The target is a bacterial transposase-like protein.

Target sequence: MYQTAYHVVWCPKYRRRILTGDVAQTLGSLLAEICAERGYAVLTKEIQPDHIHLFLSFPPSESIANVVRVLKGATARKLFVAHPELKQTLWDGHLWSPSYYVGTAGNVSAEIIRKYIERTEHIKGRR

Starting binder sequence: ESLFEKAAKAFYLQDEPIHQLFFAQDILLQIGKLEAAEEIKKLRKRMTRESLKAKSEEEEDRIYEKILEEAFEIFEKNVNQ

All structures and effects on binding described here are computed predictions, not experimental measurements.

## Trial 1: K45N

Binder K45, on helix 3, forms a salt bridge with target E46. With asparagine there, predicted binding is about the same, and the starting design remains the reference. N45 hardly reaches E46, but binder T48 settles against target P49 and D50, which may offset the lost charge pair.

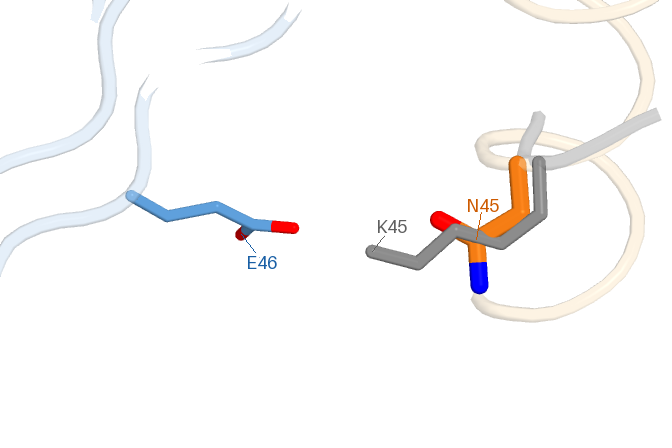
K45N beside target E46, with the old side chain gray, the new one orange and the target blue. Here and below, any dashes link polar atoms that lie close in one sampled model; the description keeps to bonds found in a majority of the models.

## Trial 2: L13Q and H19F

Binder L13, on helix 1, has no stable target contact. H19, on helix 2, hydrogen-bonds to the backbone of target V9 and lies against V9, S99, Y100 and Y101. The pair is predicted to strengthen binding and becomes the reference. F19 gives up the hydrogen bond, keeps those neighbors and adds target W10 and C11, while Q13 finds no partner. A nonpolar ring plausibly suits this largely hydrophobic patch, though neither substitution is tested alone.

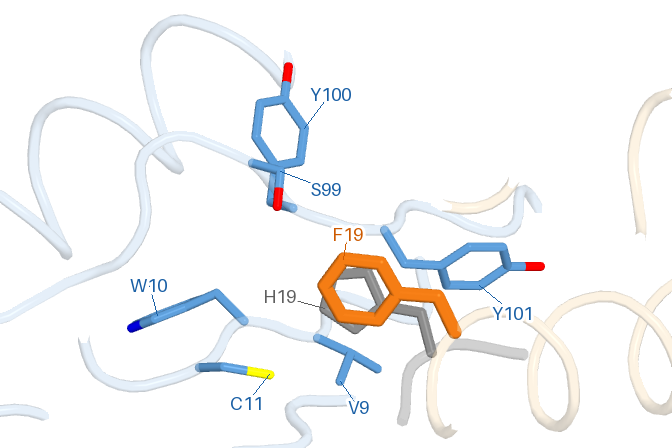
H19F among target V9, W10, C11, S99, Y100 and Y101.

## Trial 3: L34I and A37D

Binder L34 and A37 sit on helix 3 without engaging the target. The variant ranks about level with the reference and is not kept. I34 and D37 also stay out of the interface, which probably explains the lack of effect.

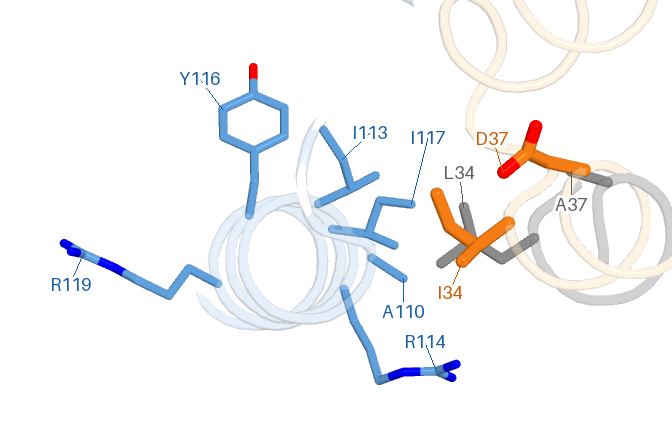
L34I and A37D, shown with target residues including A110, I113, R114 and I117.

## Trial 4: K6L and S51T

Binder K6, on helix 1, makes no lasting contact, while the backbone of S51, on helix 3, hydrogen-bonds to target R17. Predicted binding is stronger, and both substitutions carry forward. L6 rests on target A110 and R114, and binder L3 now meets target S109, A110 and I113. T51 still bonds to R17. Better nonpolar packing along helix 1 is a likely reason, although threonine may contribute.

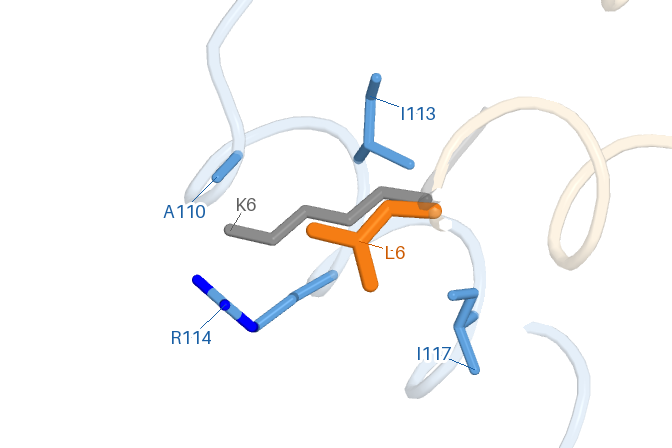
K6L near target A110, I113, R114 and I117, with the old binder laid onto the new pose.

## Trial 5: E16W

Binder E16, in the loop before helix 2, forms a salt bridge with target R15. Tryptophan here is predicted to weaken binding sharply, so the reference stands. W16 lies against target C11 and R15, but the binder's D15 and P17 lose their packing on target S99 and R15, respectively. The bulky, neutral ring cannot replace the charge pair and seems to unsettle the loop.

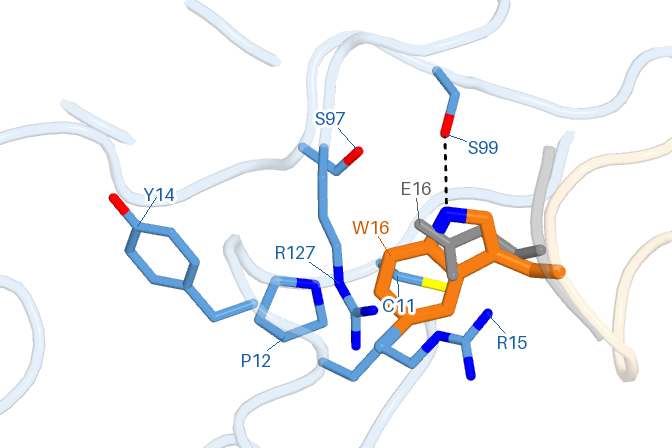
E16W with surrounding target residues, including C11, R15, S97 and S99.

## Trial 6: K45Y

Binder K45 still pairs with target E46 in the reference. The tyrosine variant ranks better and becomes the new reference. Y45 hydrogen-bonds to E46 and packs against target E46 and Q48; binder E16 and T48 also gain contact with target C11 and P49, respectively. Tyrosine probably helps by combining a polar tip with a broad packing surface, which the shorter asparagine cannot offer.

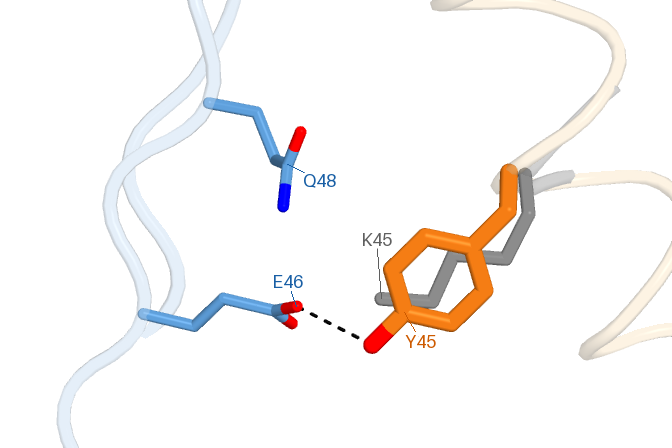
K45Y beside target E46 and Q48.

## Trial 7: L6A and T51A

Binder L6 lies against target A110, I113 and R114, and binder T51 hydrogen-bonds to target R17. By the model, the double alanine variant is less likely to bind, and it is dropped. A51 holds R17 through its backbone, but A6 loses contact, the pose shifts, and binder L3 and K9 lose packing too. Helix 1 may need a larger side chain at position 6, though the two effects are not separated.

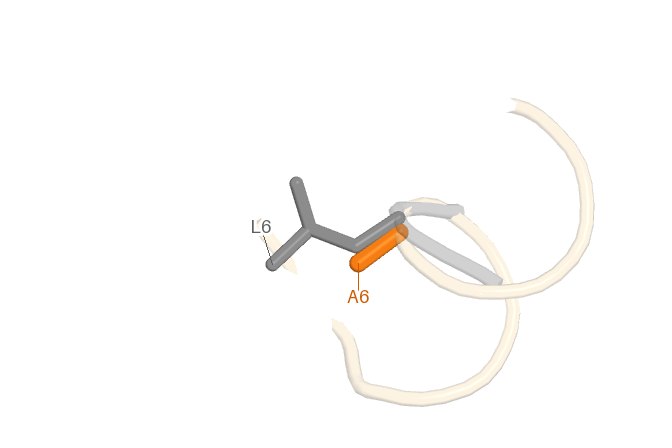
L6A, with the old binder laid onto the new pose and no target residue close enough to draw.

## Trial 8: F23P

Binder F23, on helix 2, sits against target Y101 and Y116. Predicted binding is far weaker with proline, and F23 stays. P23 touches only Y101, and the binder shifts, losing helix 1 contacts with target S109 and A110. Proline removes both an aromatic ring and a backbone hydrogen-bond donor, so lost packing and helix strain are both plausible causes.

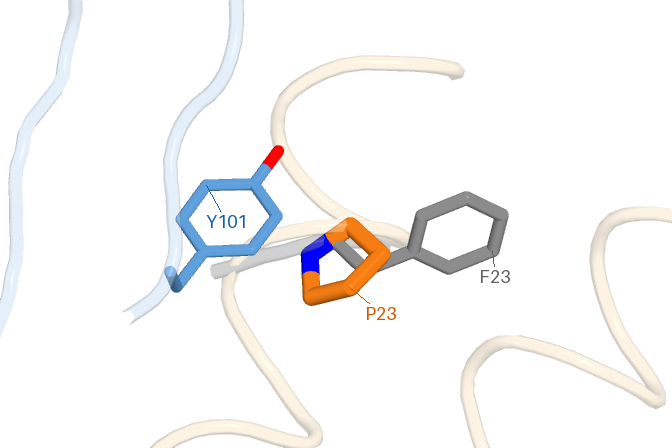
F23P near target Y101, with the old binder laid onto the new pose.

## Trial 9: A7S and Q13M

On binder helix 1, A7 grazes target I113, and Q13 by now hydrogen-bonds to target E121. Predicted binding is essentially unchanged, and neither substitution is kept. S7 remains marginal, while M13 packs against target I117, T120 and E121 and bonds through its backbone to K124. Losses elsewhere, including the bond from binder D26 to target H7, may cancel these gains.

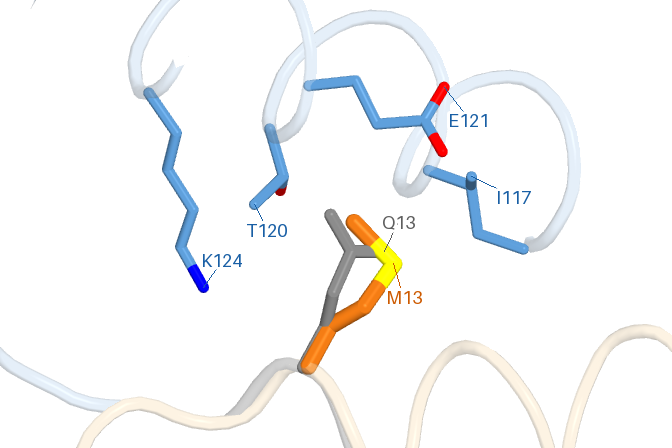
Q13M alongside target I117, T120, E121 and K124.

## Trial 10: F19H and Q30L

Binder F19 contacts target V9 to C11 and S99 to Y101. Farther along helix 2, Q30 hydrogen-bonds to the backbone of target T104. The variant ranks worse and is set aside. H19 regains its bond to V9 but loses W10 and C11, L30 trades its bond for contact with target V108, and helix 1 loses some packing. This fits a preference for phenylalanine at position 19, but Q30L could also be responsible.

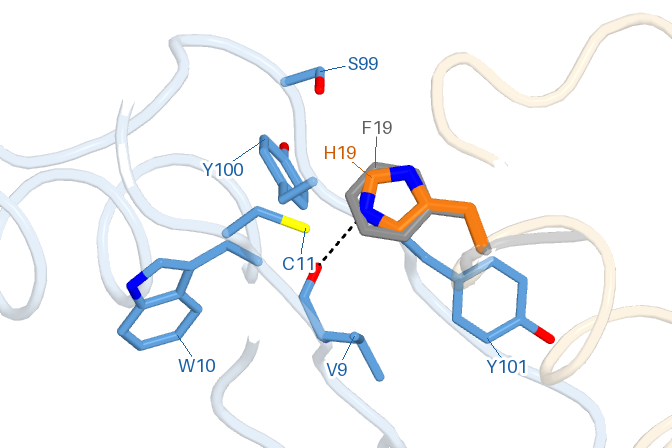
F19H among target V9 to C11 and S99 to Y101, with the old binder laid onto the new pose.

## Trial 11: F23L and R44E

Binder F23 contacts target Y101 and Y116, while R44, on helix 3, only brushes target E46 and H51. Together the substitutions are predicted to weaken binding greatly, and the reference holds. L23 still touches both tyrosines, but E44 puts a negative charge near E46, which loses its hydrogen bond with binder Y45. Repulsion is a likely contributor, possibly alongside the missing aromatic ring.

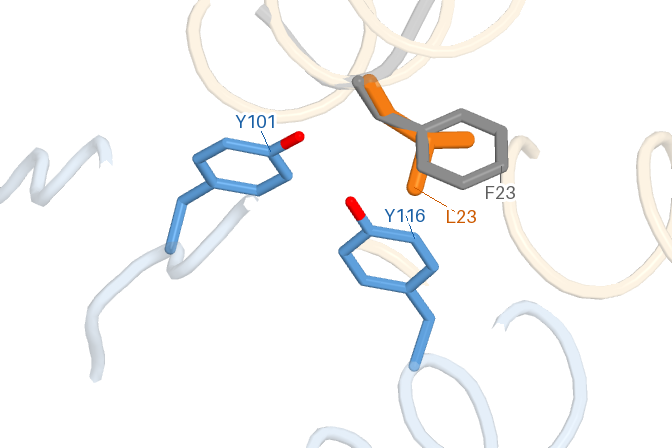
F23L beside target Y101 and Y116.

## Trial 12: L29V

Binder L29, on helix 2, has no regular partner on the target. Valine leaves predicted binding about where it was and is not adopted. V29 makes no contact either, which probably explains the tolerance, although binder D26 loses its bond to target H7.

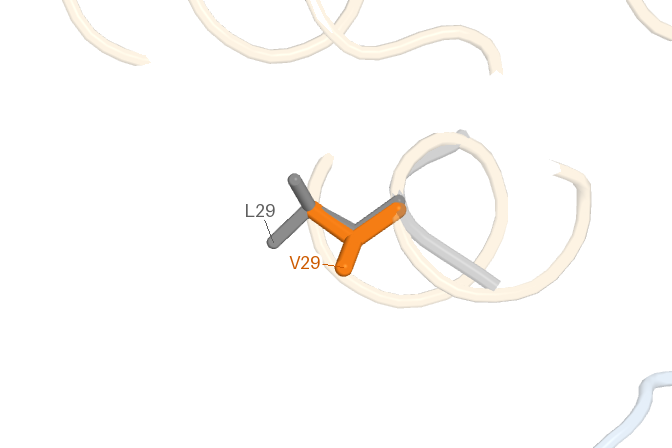
L29V, with no target residue near enough to be drawn.

## Trial 13: Q14M and T51Y

Binder loop residue Q14 lightly touches target Y101 and T120, and binder T51 bonds to target R17. This pair ranks far worse and is discarded. M14 packs against Y101, while Y51 bonds to R17 and lies against target R17 and D50. Binder F22, however, loses target H51, and binder T48 loses target P49. The larger ring may disturb nearby packing, but the contacts do not clearly explain so large a drop.

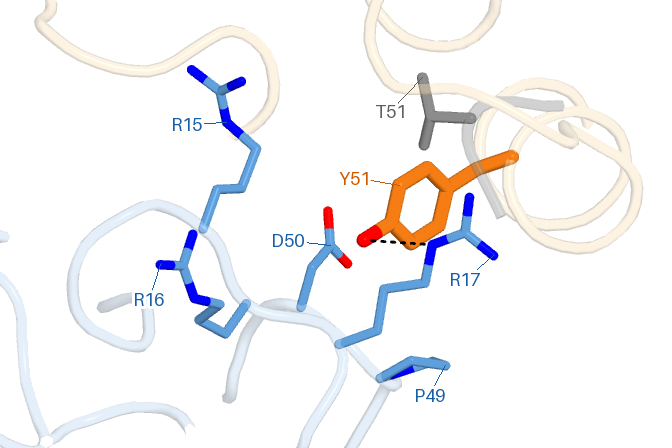
T51Y near target R15, R16, R17, P49 and D50.

## Trial 14: Q14N and E16S

In the binder loop, Q14 skims target Y101 and T120, while E16 touches target C11 and pairs with R15. Predicted binding is weaker, so the reference is unchanged. N14 gains a hydrogen bond to target Y116, but S16 contacts nothing consistently, and binder D15 and P17 lose packing. The missing salt bridge may outweigh the new bond.

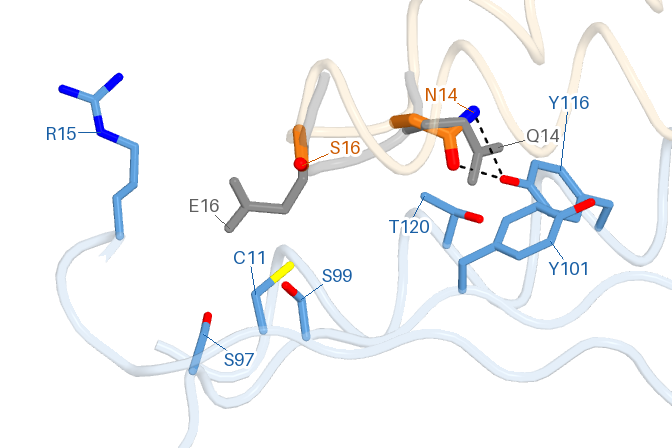
Q14N and E16S with target residues including C11, R15, Y101 and Y116.

## Trial 15: E16V

Binder E16, the partner of target C11 and R15, now changes alone. The valine variant is less likely to bind, by the model, and is not kept. V16 scarcely reaches target C11 and S99, and the neighboring loop packing again disappears. Binder E57 and E60 form new salt bridges with R15 without rescuing the design, suggesting that the placement of the acidic group matters.

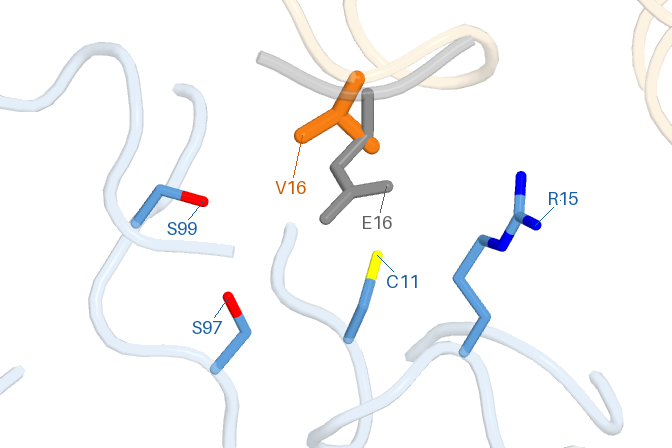
E16V near target C11, R15, S97 and S99.

## Trial 16: F22H and E38K

Binder F22, on helix 2, nestles among target V9, H51, H53 and Y101; binder E38, on helix 3, is outside the interface. Predicted binding is much weaker, and both substitutions are dropped. H22 loses H51, K38 makes no contact, and binder T48 separates from target D50. A more polar ring probably fits this site poorly, though the charge reversal cannot be excluded as a cause.

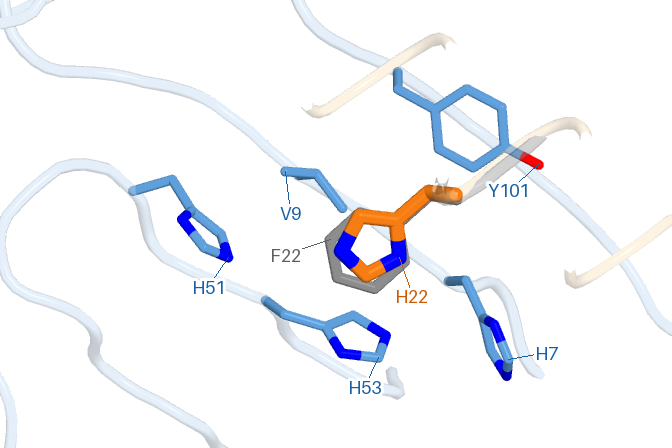
F22H among target H7, V9, H51, H53 and Y101.

## Trial 17: Q14R and I27A

Binder Q14 sits at the edge of target Y101 and T120, and I27, on helix 2, rests on target V108. The variant ranks worse, leaving the reference in place. Neither new residue holds a contact, and the pose shifts, costing binder L3 and L6 some packing. Losing the nonpolar contact with V108 may be the cause, but arginine's share is unknown.

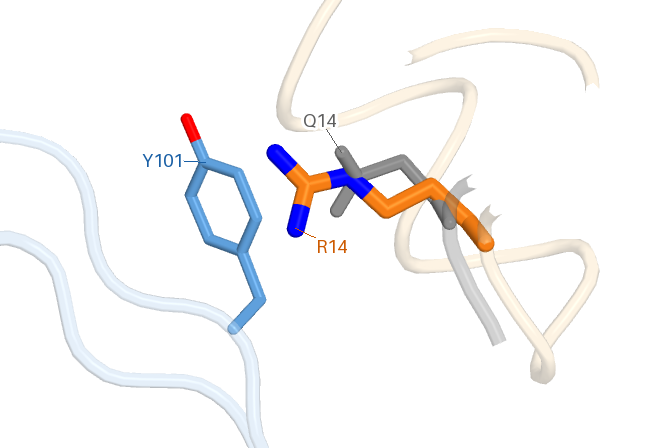
Q14R near target Y101, with the old binder laid onto the new pose.

## Trial 18: D15L and D26E

Binder loop residue D15 touches target S99 and forms a salt bridge with K124. D26, on helix 2, hydrogen-bonds to target H7 and Y101. The pair is predicted to weaken binding and is rejected. L15 packs against target S99, T120, I123 and K124 without the charge pair. E26 keeps Y101 but leaves H7, bonding instead to target Y116 and the T104 backbone. The added contacts apparently do not replace the original polar pairings.

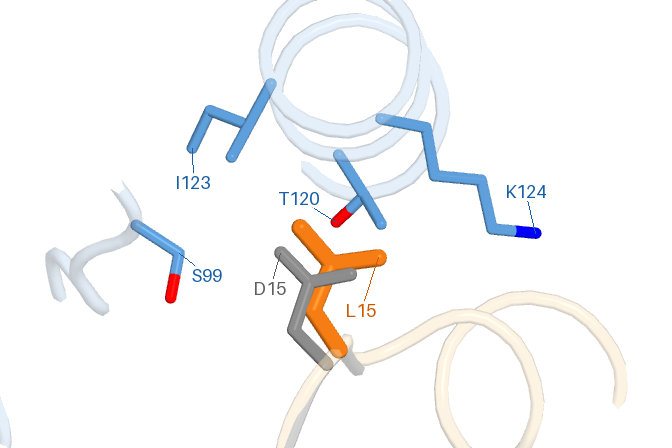
D15L beside target S99, T120, I123 and K124.

## Final design

The best design overall is the reference from trial 6, carrying K6L, L13Q, H19F, K45Y and S51T. It ranks far better than the start, and its interface is predicted with confidence.

Final binder sequence: ESLFELAAKAFYQQDEPIFQLFFAQDILLQIGKLEAAEEIKKLRYRMTRETLKAKSEEEEDRIYEKILEEAFEIFEKNVNQ

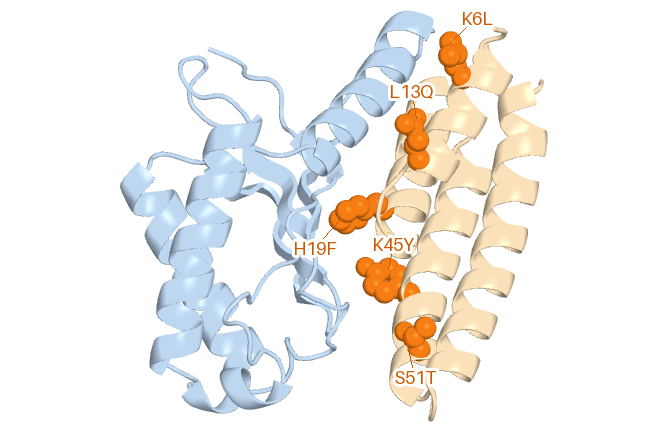
The final complex, with the target pale blue, the binder pale orange and side chains that differ from the start as orange spheres.

## What the target wants

The predictions favor an aromatic center on binder helix 2: F19, F22 and F23 around target Y101, extending to V9, H51 and Y116. Beside it they favor nonpolar side chains, with binder L3 and L6 against target A110 and I113, and binder I27 against target V108. Most of this evidence comes from paired substitutions.

At the polar edges, single substitutions support glutamate at binder position 16, facing target R15, and tyrosine at 45, facing target E46 and Q48. The favored design also keeps binder D15 paired with target K124, and hydrogen bonds from binder D26, Q30 and T51.

The predictions argue against proline at position 23 and against removing the acid at 16. Less directly, they disfavor a negative charge near target E46, histidine at 19 or 22, alanine at 6 or 27, and a bulky ring at 51.